# Edits to a helical minibinder against a Rhodococcus WXG100 protein

A tryptophan in the loop between two helices marks one end of the binding site on this target, a WXG100 family type VII secretion target from Rhodococcus. That residue is the W of the motif for which the family is named. Every structure and binding effect described here came from computation, and none was measured.

Target sequence: MSDDTRSVRALVVESHQMAEYAAFVRATADALSSGMTKVDRHIEGLLDSWRGPAATAYREGWNDFHSGAVAVAGALVRMGDLLNEAGVAYSDTDQANARPHSSLNL

Starting minibinder, 76 residues: DKAKLIKELKEEIRKLLAKLKKLSKKLYKPILEFMEDEEDDDDDDDDDSPPSRAKAKKIHEERMEIIDLLEKVVKL

Predicted structure:
Amino acid sequence: MSDDTRSVRALVVESHQMAEYAAFVRATADALSSGMTKVDRHIEGLLDSWRGPAATAYREGWNDFHSGAVAVAGALVRMGDLLNEAGVAYSDTDQANARPHSSLNL
Amino acid sequence: DKAKLIKELKEEIRKLLAKLKKLSKKLYKPILEFMEDEEDDDDDDDDDSPPSRAKAKKIHEERMEIIDLLEKVVKL
């Protein structure tokens, strides 16, 4: 086993760190989505009985906040997917142990 | 490549977070005022179930928890 085996092990360590980061990012996105759903239900209940210009202004501000939070959650999901793809690719190296130099990467 | 895309997504999230923090501050005050609007609106019989200061405070706290989660992502 040579430098190729060593390089594969180094990649496995980095992919594990990416997988941890991806898991944290995904959990944050899930918590954000869940929290937004909960708050949205409470606000809808509030707005059922609330009328007037102040209620209209609040509804508009909430729509903006909700759209922004959904956009953040979507970005977090995309980021988690990218990180997880990198981590999964390297995590699978134990089944593809060291190989003779089958691909010479320049 | 993927590293570049991740960096761009982090920046997008940072910009959105700043926007959300501003909106959060704009939304806090009306919730508290809503708790007190029962007086202003009408003497209606809202006994025991006005959108109360406790309900408005709960909504504010849940929103701030969301902001705290977003800030954890930025620090990564």

The starting design laid two helices along the target. Its first helix ran from the target's Leu82 past Phe65 to Tyr58 and Trp50, and its second returned past the target's His42 and Leu32 toward Phe24. Each trial edited the incumbent, the best design up to that point, and was compared with it.

## The ends of the interface

In the first trial, L9V/P51I left predicted affinity about where it was. The binder's Leu9, in the first helix, had packed against the target's Arg78 and Met79, while its loop residue Pro51 had only grazed the target's Leu46. Valine shortens the first side chain and isoleucine frees the backbone at the second. The variant could not be placed on the target reliably, so its contacts offered no explanation, and Leu9 and Pro51 were retained.

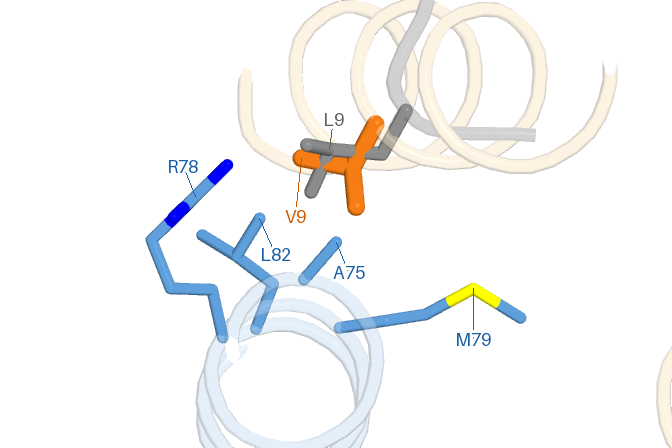
The L9V edit beside target Ala75, Arg78, Met79 and Leu82, with the old side chain in gray, the new one in orange and target residues in blue. In every panel, a dashed line is a polar contact in that particular model; some don't hold up in repeat predictions, and the text doesn't count them.

K72Q made no appreciable difference to predicted binding. Near the end of the binder's second helix, Lys72 had brushed the target's Phe24, and glutamine made no consistent contact. Neither the charge nor that marginal contact appeared to matter much, and the edit was not kept.

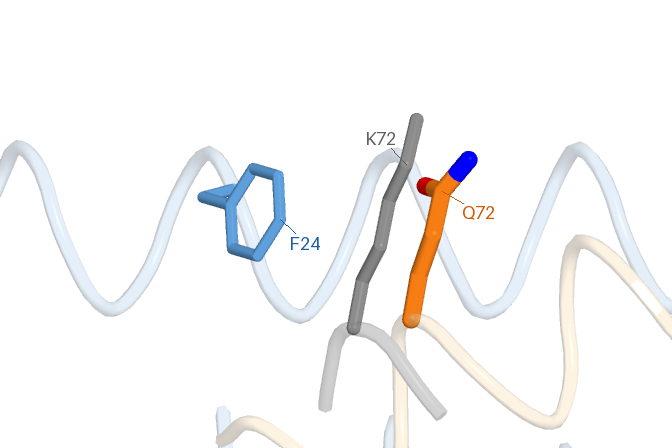
The K72Q edit near target Phe24.

## The patch around target Met36

P51K/I66D came out behind in the prediction. The binder's Ile66, in the second helix, had rested on the target's Leu32, Gly35 and Met36, and the variant had no dependable pose. Aspartate would have to shed water against this nonpolar patch without a compensating charge, which may explain the loss. The simultaneous replacement of the loop proline could also have contributed, and both edits were discarded.

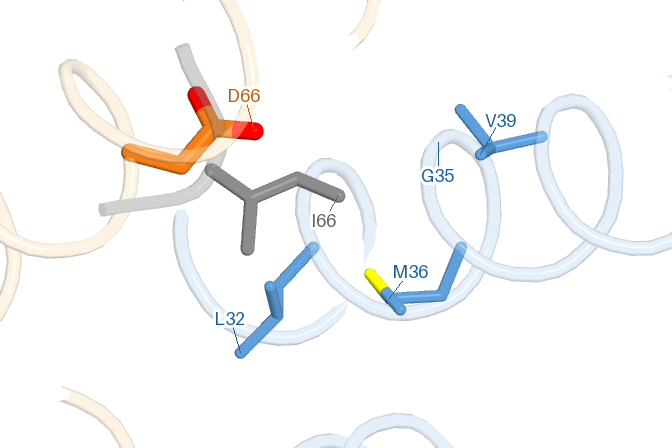
The I66D edit with target Leu32, Gly35, Met36 and Val39.

With I66M alone, predicted affinity was essentially unchanged. Methionine kept the isoleucine's contacts and also reached the target's Phe65. Elsewhere the binder's Ile31 gained the target's Leu46 and Trp50, while the binder's Leu69 lost the target's Ala31. The patch evidently accommodated a longer nonpolar side chain without rewarding it, and the starting design remained the incumbent.

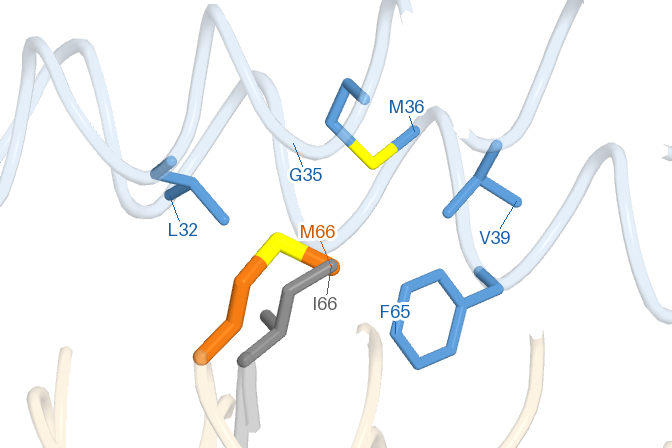
The I66M edit with target Leu32, Gly35, Met36, Val39 and Phe65.

## The aromatic cluster and the target's loop

S24A/L27M/I31A/K72Q finished level with the incumbent in the prediction. In the binder's first helix, Ala24 skimmed the target's Phe65 as serine had. Met27 kept leucine's contacts with the target's Tyr58, Gly61 and Trp62 but lost Phe65, and Ala31 touched the target's Trp50 as well as Tyr58. Gln72 again had no steady partner. The substitutions may have been individually mild or may have offset one another, and the set was not adopted.

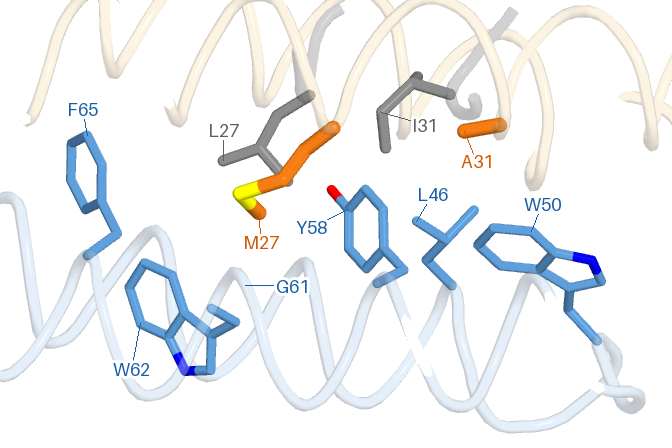
The L27M and I31A edits with target Leu46, Trp50, Tyr58, Gly61, Trp62 and Phe65.

K55E neither raised nor lowered predicted affinity to any clear degree. Lys55, early in the binder's second helix, had no persistent target contact, and glutamate only just reached the target's Leu46. The binder's Pro51 also came to rest on the target's Trp50. The charge reversal probably passed unnoticed because neither side chain had a charged partner. Lys55 stayed.

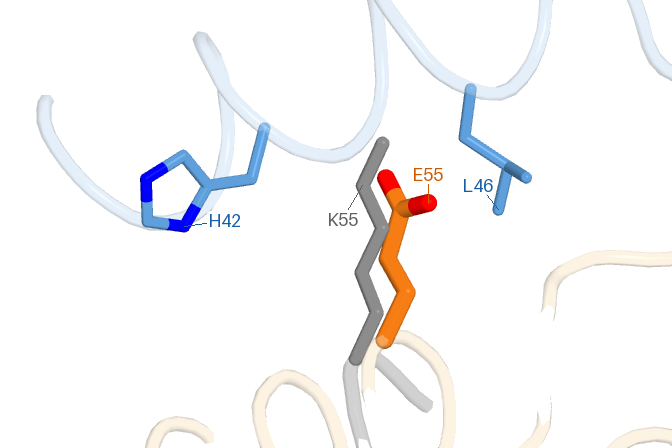
The K55E edit near target His42 and Leu46.

## The middle of the interface

I66A was about as good a predicted binder as the incumbent. Alanine kept contact with the target's Met36 but gave up Leu32 and Gly35, and the binder's Leu69 again lost the target's Ala31. Together with the methionine variant, this suggested that size mattered little at binder position 66 among the nonpolar residues tried. Isoleucine was retained.

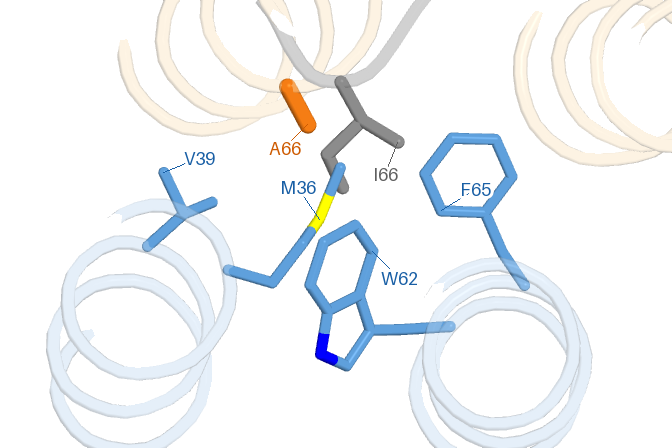
The I66A edit with target Met36, Val39, Trp62 and Phe65, the old binder laid onto the new pose.

R63L produced a large increase in predicted affinity. Arg63, in the binder's second helix, had packed against the target's Phe65, whereas leucine only lightly touched the target's Val39 and Trp62. New contacts appeared around it: the binder's Leu69 and Leu70 packed on the target's Leu32 and Phe65, respectively, and the backbone of the binder's Leu27 formed a hydrogen bond with the target's Tyr58.

Leucine's own contacts seemed too slight to account for the gain. More likely, removing a long, charged side chain from these hydrophobic surroundings avoided the cost of burying it and let the helices settle against the target. This variant became the incumbent.

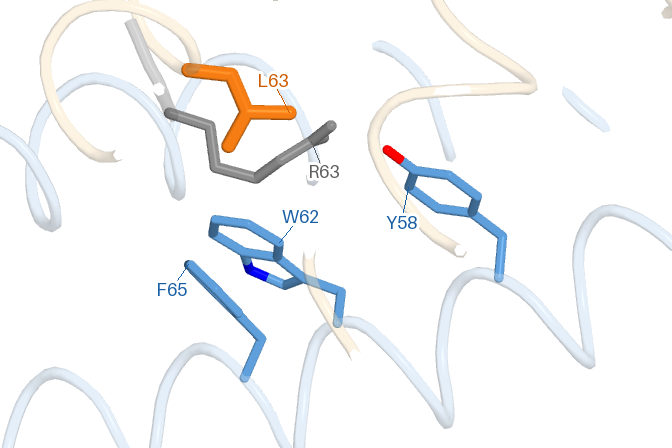
The R63L edit with target Tyr58, Trp62 and Phe65.

L27M/L69M came out ahead in the prediction. The binder's Met27 packed on the target's Tyr58, Gly61 and Trp62, losing the Phe65 contact and the backbone hydrogen bond. In the second helix, Met69 kept the target's Ala31 and Leu32 and extended to Thr28. The binder's Glu62 formed a salt bridge with the target's Lys38 and its Lys55 packed on the target's Leu46, although a few other contacts lapsed.

Methionine's flexible chain may suit the shallow surface offered by alanine and threonine. L69M was never tested alone, however, and L27M had previously appeared only in a neutral combination, so the credit could not be divided. Both edits were carried forward.

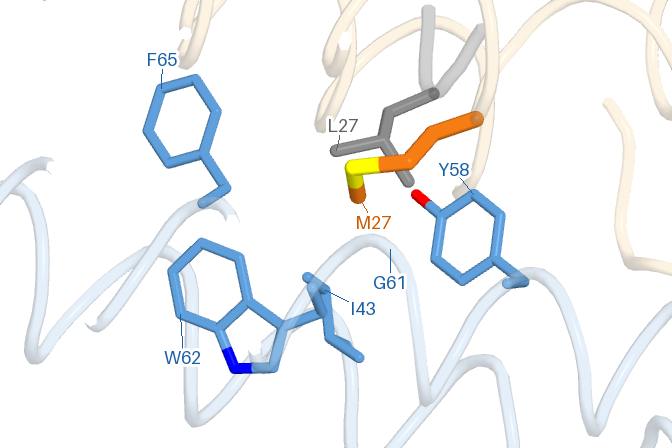
The L27M edit with target Ile43, Tyr58, Gly61, Trp62 and Phe65.

Predicted affinity decreased sharply with L23M. In the binder's first helix, methionine touched the same target residues as leucine, Asp64 and Phe65. The binder's Leu20 and Ser24 gained contacts, while the salt bridge between its Glu62 and the target's Lys38 disappeared. These changes did not readily explain so large a loss, though branched leucine may have fitted more firmly beside the aromatic ring. Leu23 was kept.

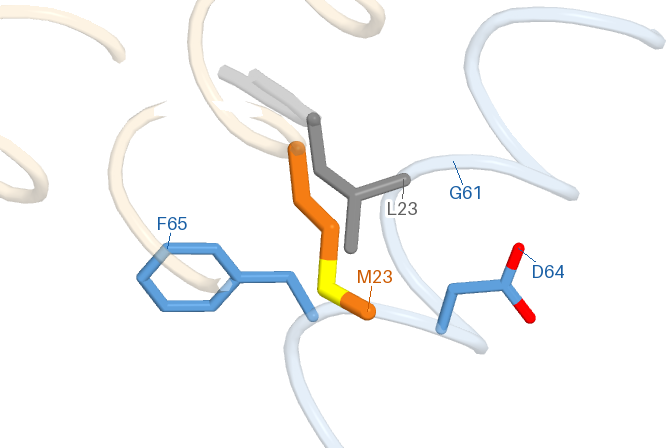
The L23M edit with target Gly61, Asp64 and Phe65.

## Target Lys38, His42 and the patch around Leu82

I6L/P30N/E62K/L63A was a much poorer predicted binder. In the binder's first helix, Leu6 preserved isoleucine's contacts with the target's Met79, Leu82 and Leu83, and position 30 had no steady contact before or after. In the second helix, Glu62 had formed a salt bridge with the target's Lys38 and a hydrogen bond with its His42. Lysine lost both and packed on the target's Val39, a contact that position 63 gave up on becoming alanine.

Placing a positive charge near the target's Lys38 was a plausible cause, as was the reduced packing at binder position 63. The trial could not separate these effects, and the incumbent stood.

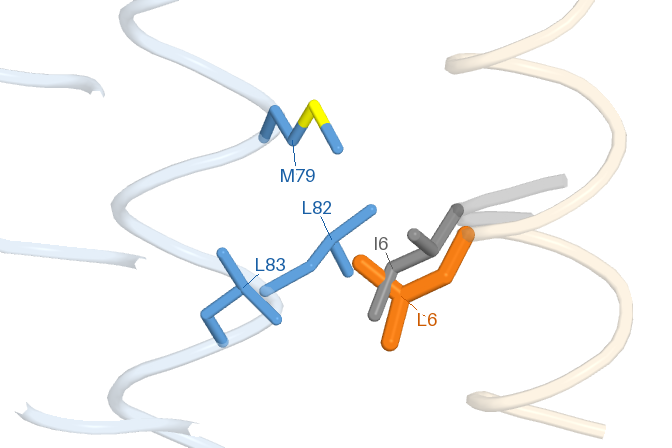
The I6L edit with target Met79, Leu82 and Leu83.

I6R/I13L/E62Q/L76I fell far behind in the prediction. The binder's Arg6 still lay on the target's Met79, Leu82 and Leu83, but brought a charge to that nonpolar patch. Its Leu13 kept the target's Ala75 and Leu76, and its terminal Ile76 kept the target's Tyr21 and Phe24. Gln62 preserved the hydrogen bond to the target's His42 but could not form the salt bridge with Lys38.

Both the added charge at position 6 and the lost charge at position 62 were reasonable suspects, though neither was isolated. None of these edits was retained.

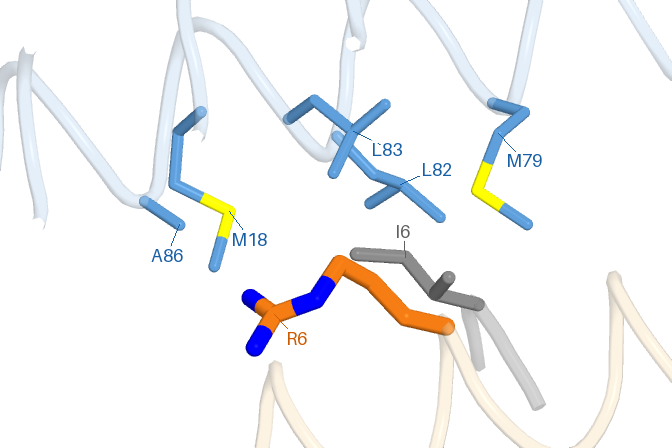
The I6R edit with target Met18, Met79, Leu82, Leu83 and Ala86.

## Target Trp50 and Leu46, and the binder's first helix

P51F lowered predicted affinity. In the incumbent, the binder's Pro51 packed on the target's Trp50, but phenylalanine found no stable contact despite its larger surface. Proline's ring often sits well on aromatic side chains, and it may also have held the loop in place. The earlier isoleucine variant had shown no clear penalty, but that was in the starting design, where this contact was absent. Proline was kept.

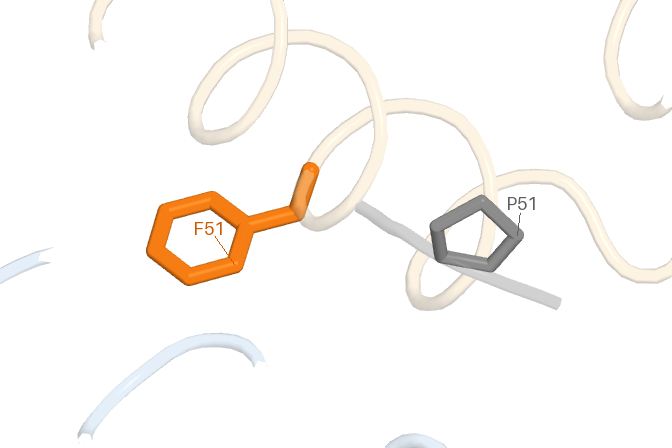
The P51F edit, with the old binder laid onto the new pose and no target residue close enough to be drawn.

For K2L/L20M, the prediction was roughly a tie. At the start of the binder's first helix, Leu2 exchanged lysine's contact with the target's Glu85 for packing on Met18, Leu82 and Ala86. The binder's Met20 kept the target's Phe65 and Gly68 and added Ala69. The extra nonpolar contact brought no net benefit, perhaps because it only compensated for the lost lysine, and the incumbent was unchanged.

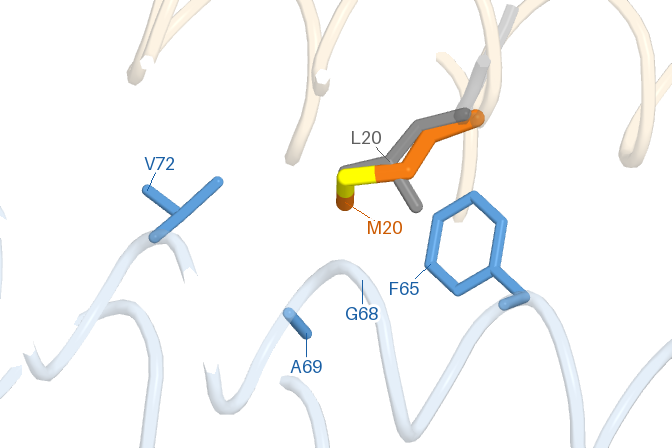
The L20M edit with target Phe65, Gly68, Ala69 and Val72.

K55T gave a poorer predicted binder. The binder's Lys55 now packed on the target's Leu46, which the shorter threonine scarcely reached. Threonine is also branched close to the backbone and is less suited to a helix than lysine or glutamate. Either property could explain why it was penalized when glutamate had been tolerated, although those trials used different incumbents. The edit was dropped.

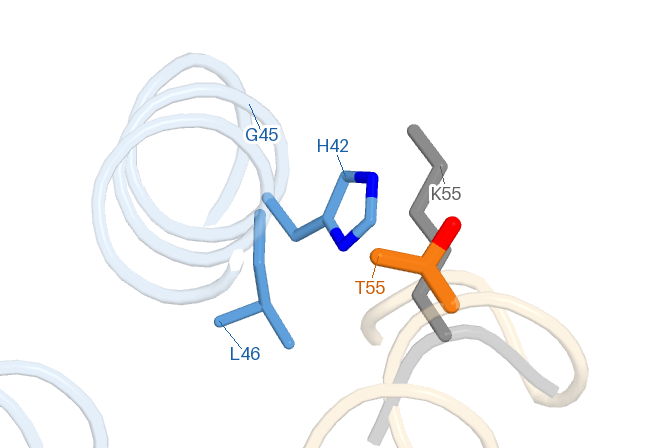
The K55T edit with target His42, Gly45 and Leu46.

## The binder's termini and acidic loop

Predicted affinity increased with D1S/A3P/E39A/L76D. Binder positions 1, 3 and 39 had no steady target contact before or after the edits. At the C-terminus, leucine had packed on the target's Tyr21 and Phe24, and aspartate gave up both. Elsewhere, the binder's Lys2 gained the target's Ala86, its Glu62 packed on the target's His42, and its Val73 reached the target's Val25.

The edited residues' own contacts did not explain the improvement. Serine and proline can favor the start of a helix, and a solvent-facing terminus may have let Val73 settle, but no variant separated these possibilities. All four edits were kept.

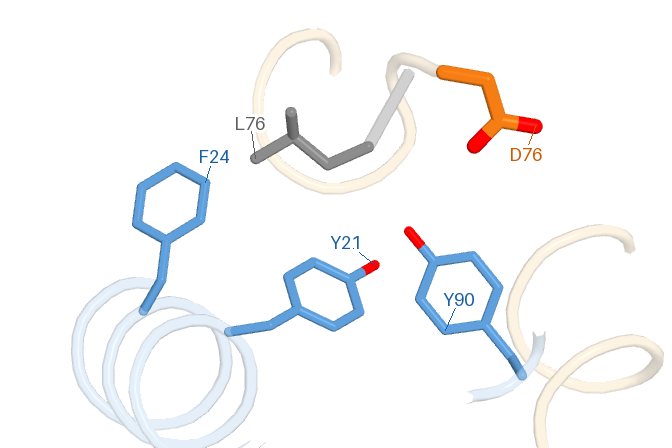
The L76D edit with target Tyr21, Phe24 and Tyr90.

## The final design

The best design overall carried D1S/A3P/L27M/E39A/R63L/L69M/L76D. It was a far better predicted binder than the starting design, and its interface was modelled with confidence.

Final sequence: SKPKLIKELKEEIRKLLAKLKKLSKKMYKPILEFMEDEADDDDDDDDDSPPSRAKAKKIHEELMEIIDMLEKVVKD

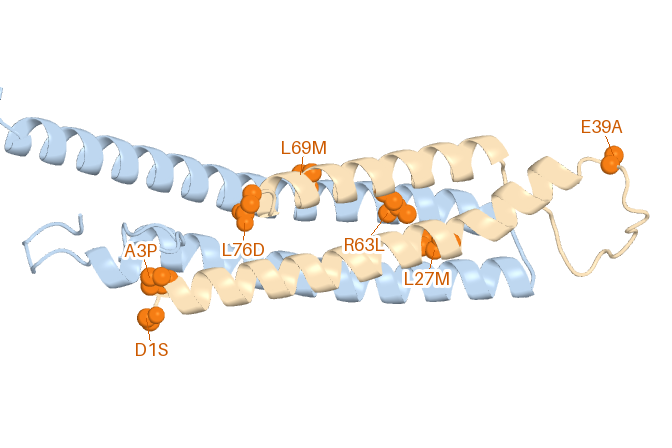
The whole final complex, with the target in pale blue, the binder in pale orange and side chains that differ from the start as orange spheres.

## What the target favors

The predictions favored a long hydrophobic face spread over both binder helices. In the first, Leu5, Ile6, Leu9, Ile13 and Leu16 covered the target from Leu83 to Ala71, while Leu20, Leu23 and Met27 lay along the stretch from Gly68 to Tyr58. In the second, Ile59, Leu63, Met69, Leu70 and Val73 provided nonpolar packing. The clearest gain came from leucine in place of arginine at position 63, which ended up against the target's Val39 and Phe65.

Around this core, the predictions favored proline at binder position 51 against the target's Trp50 and a long side chain such as lysine at 55 beside the target's Leu46. They were also consistent with a preference for glutamate at 62, facing the target's Lys38 and His42. Position 66 accepted small or large nonpolar residues, and a hydrophobic residue at 76 appeared dispensable.

The single edits to avoid were L23M, P51F and K55T. Charged residues at binder positions 6 and 66, and loss of the acid at 62, also accompanied poorer predicted binding, though only in combination with other edits.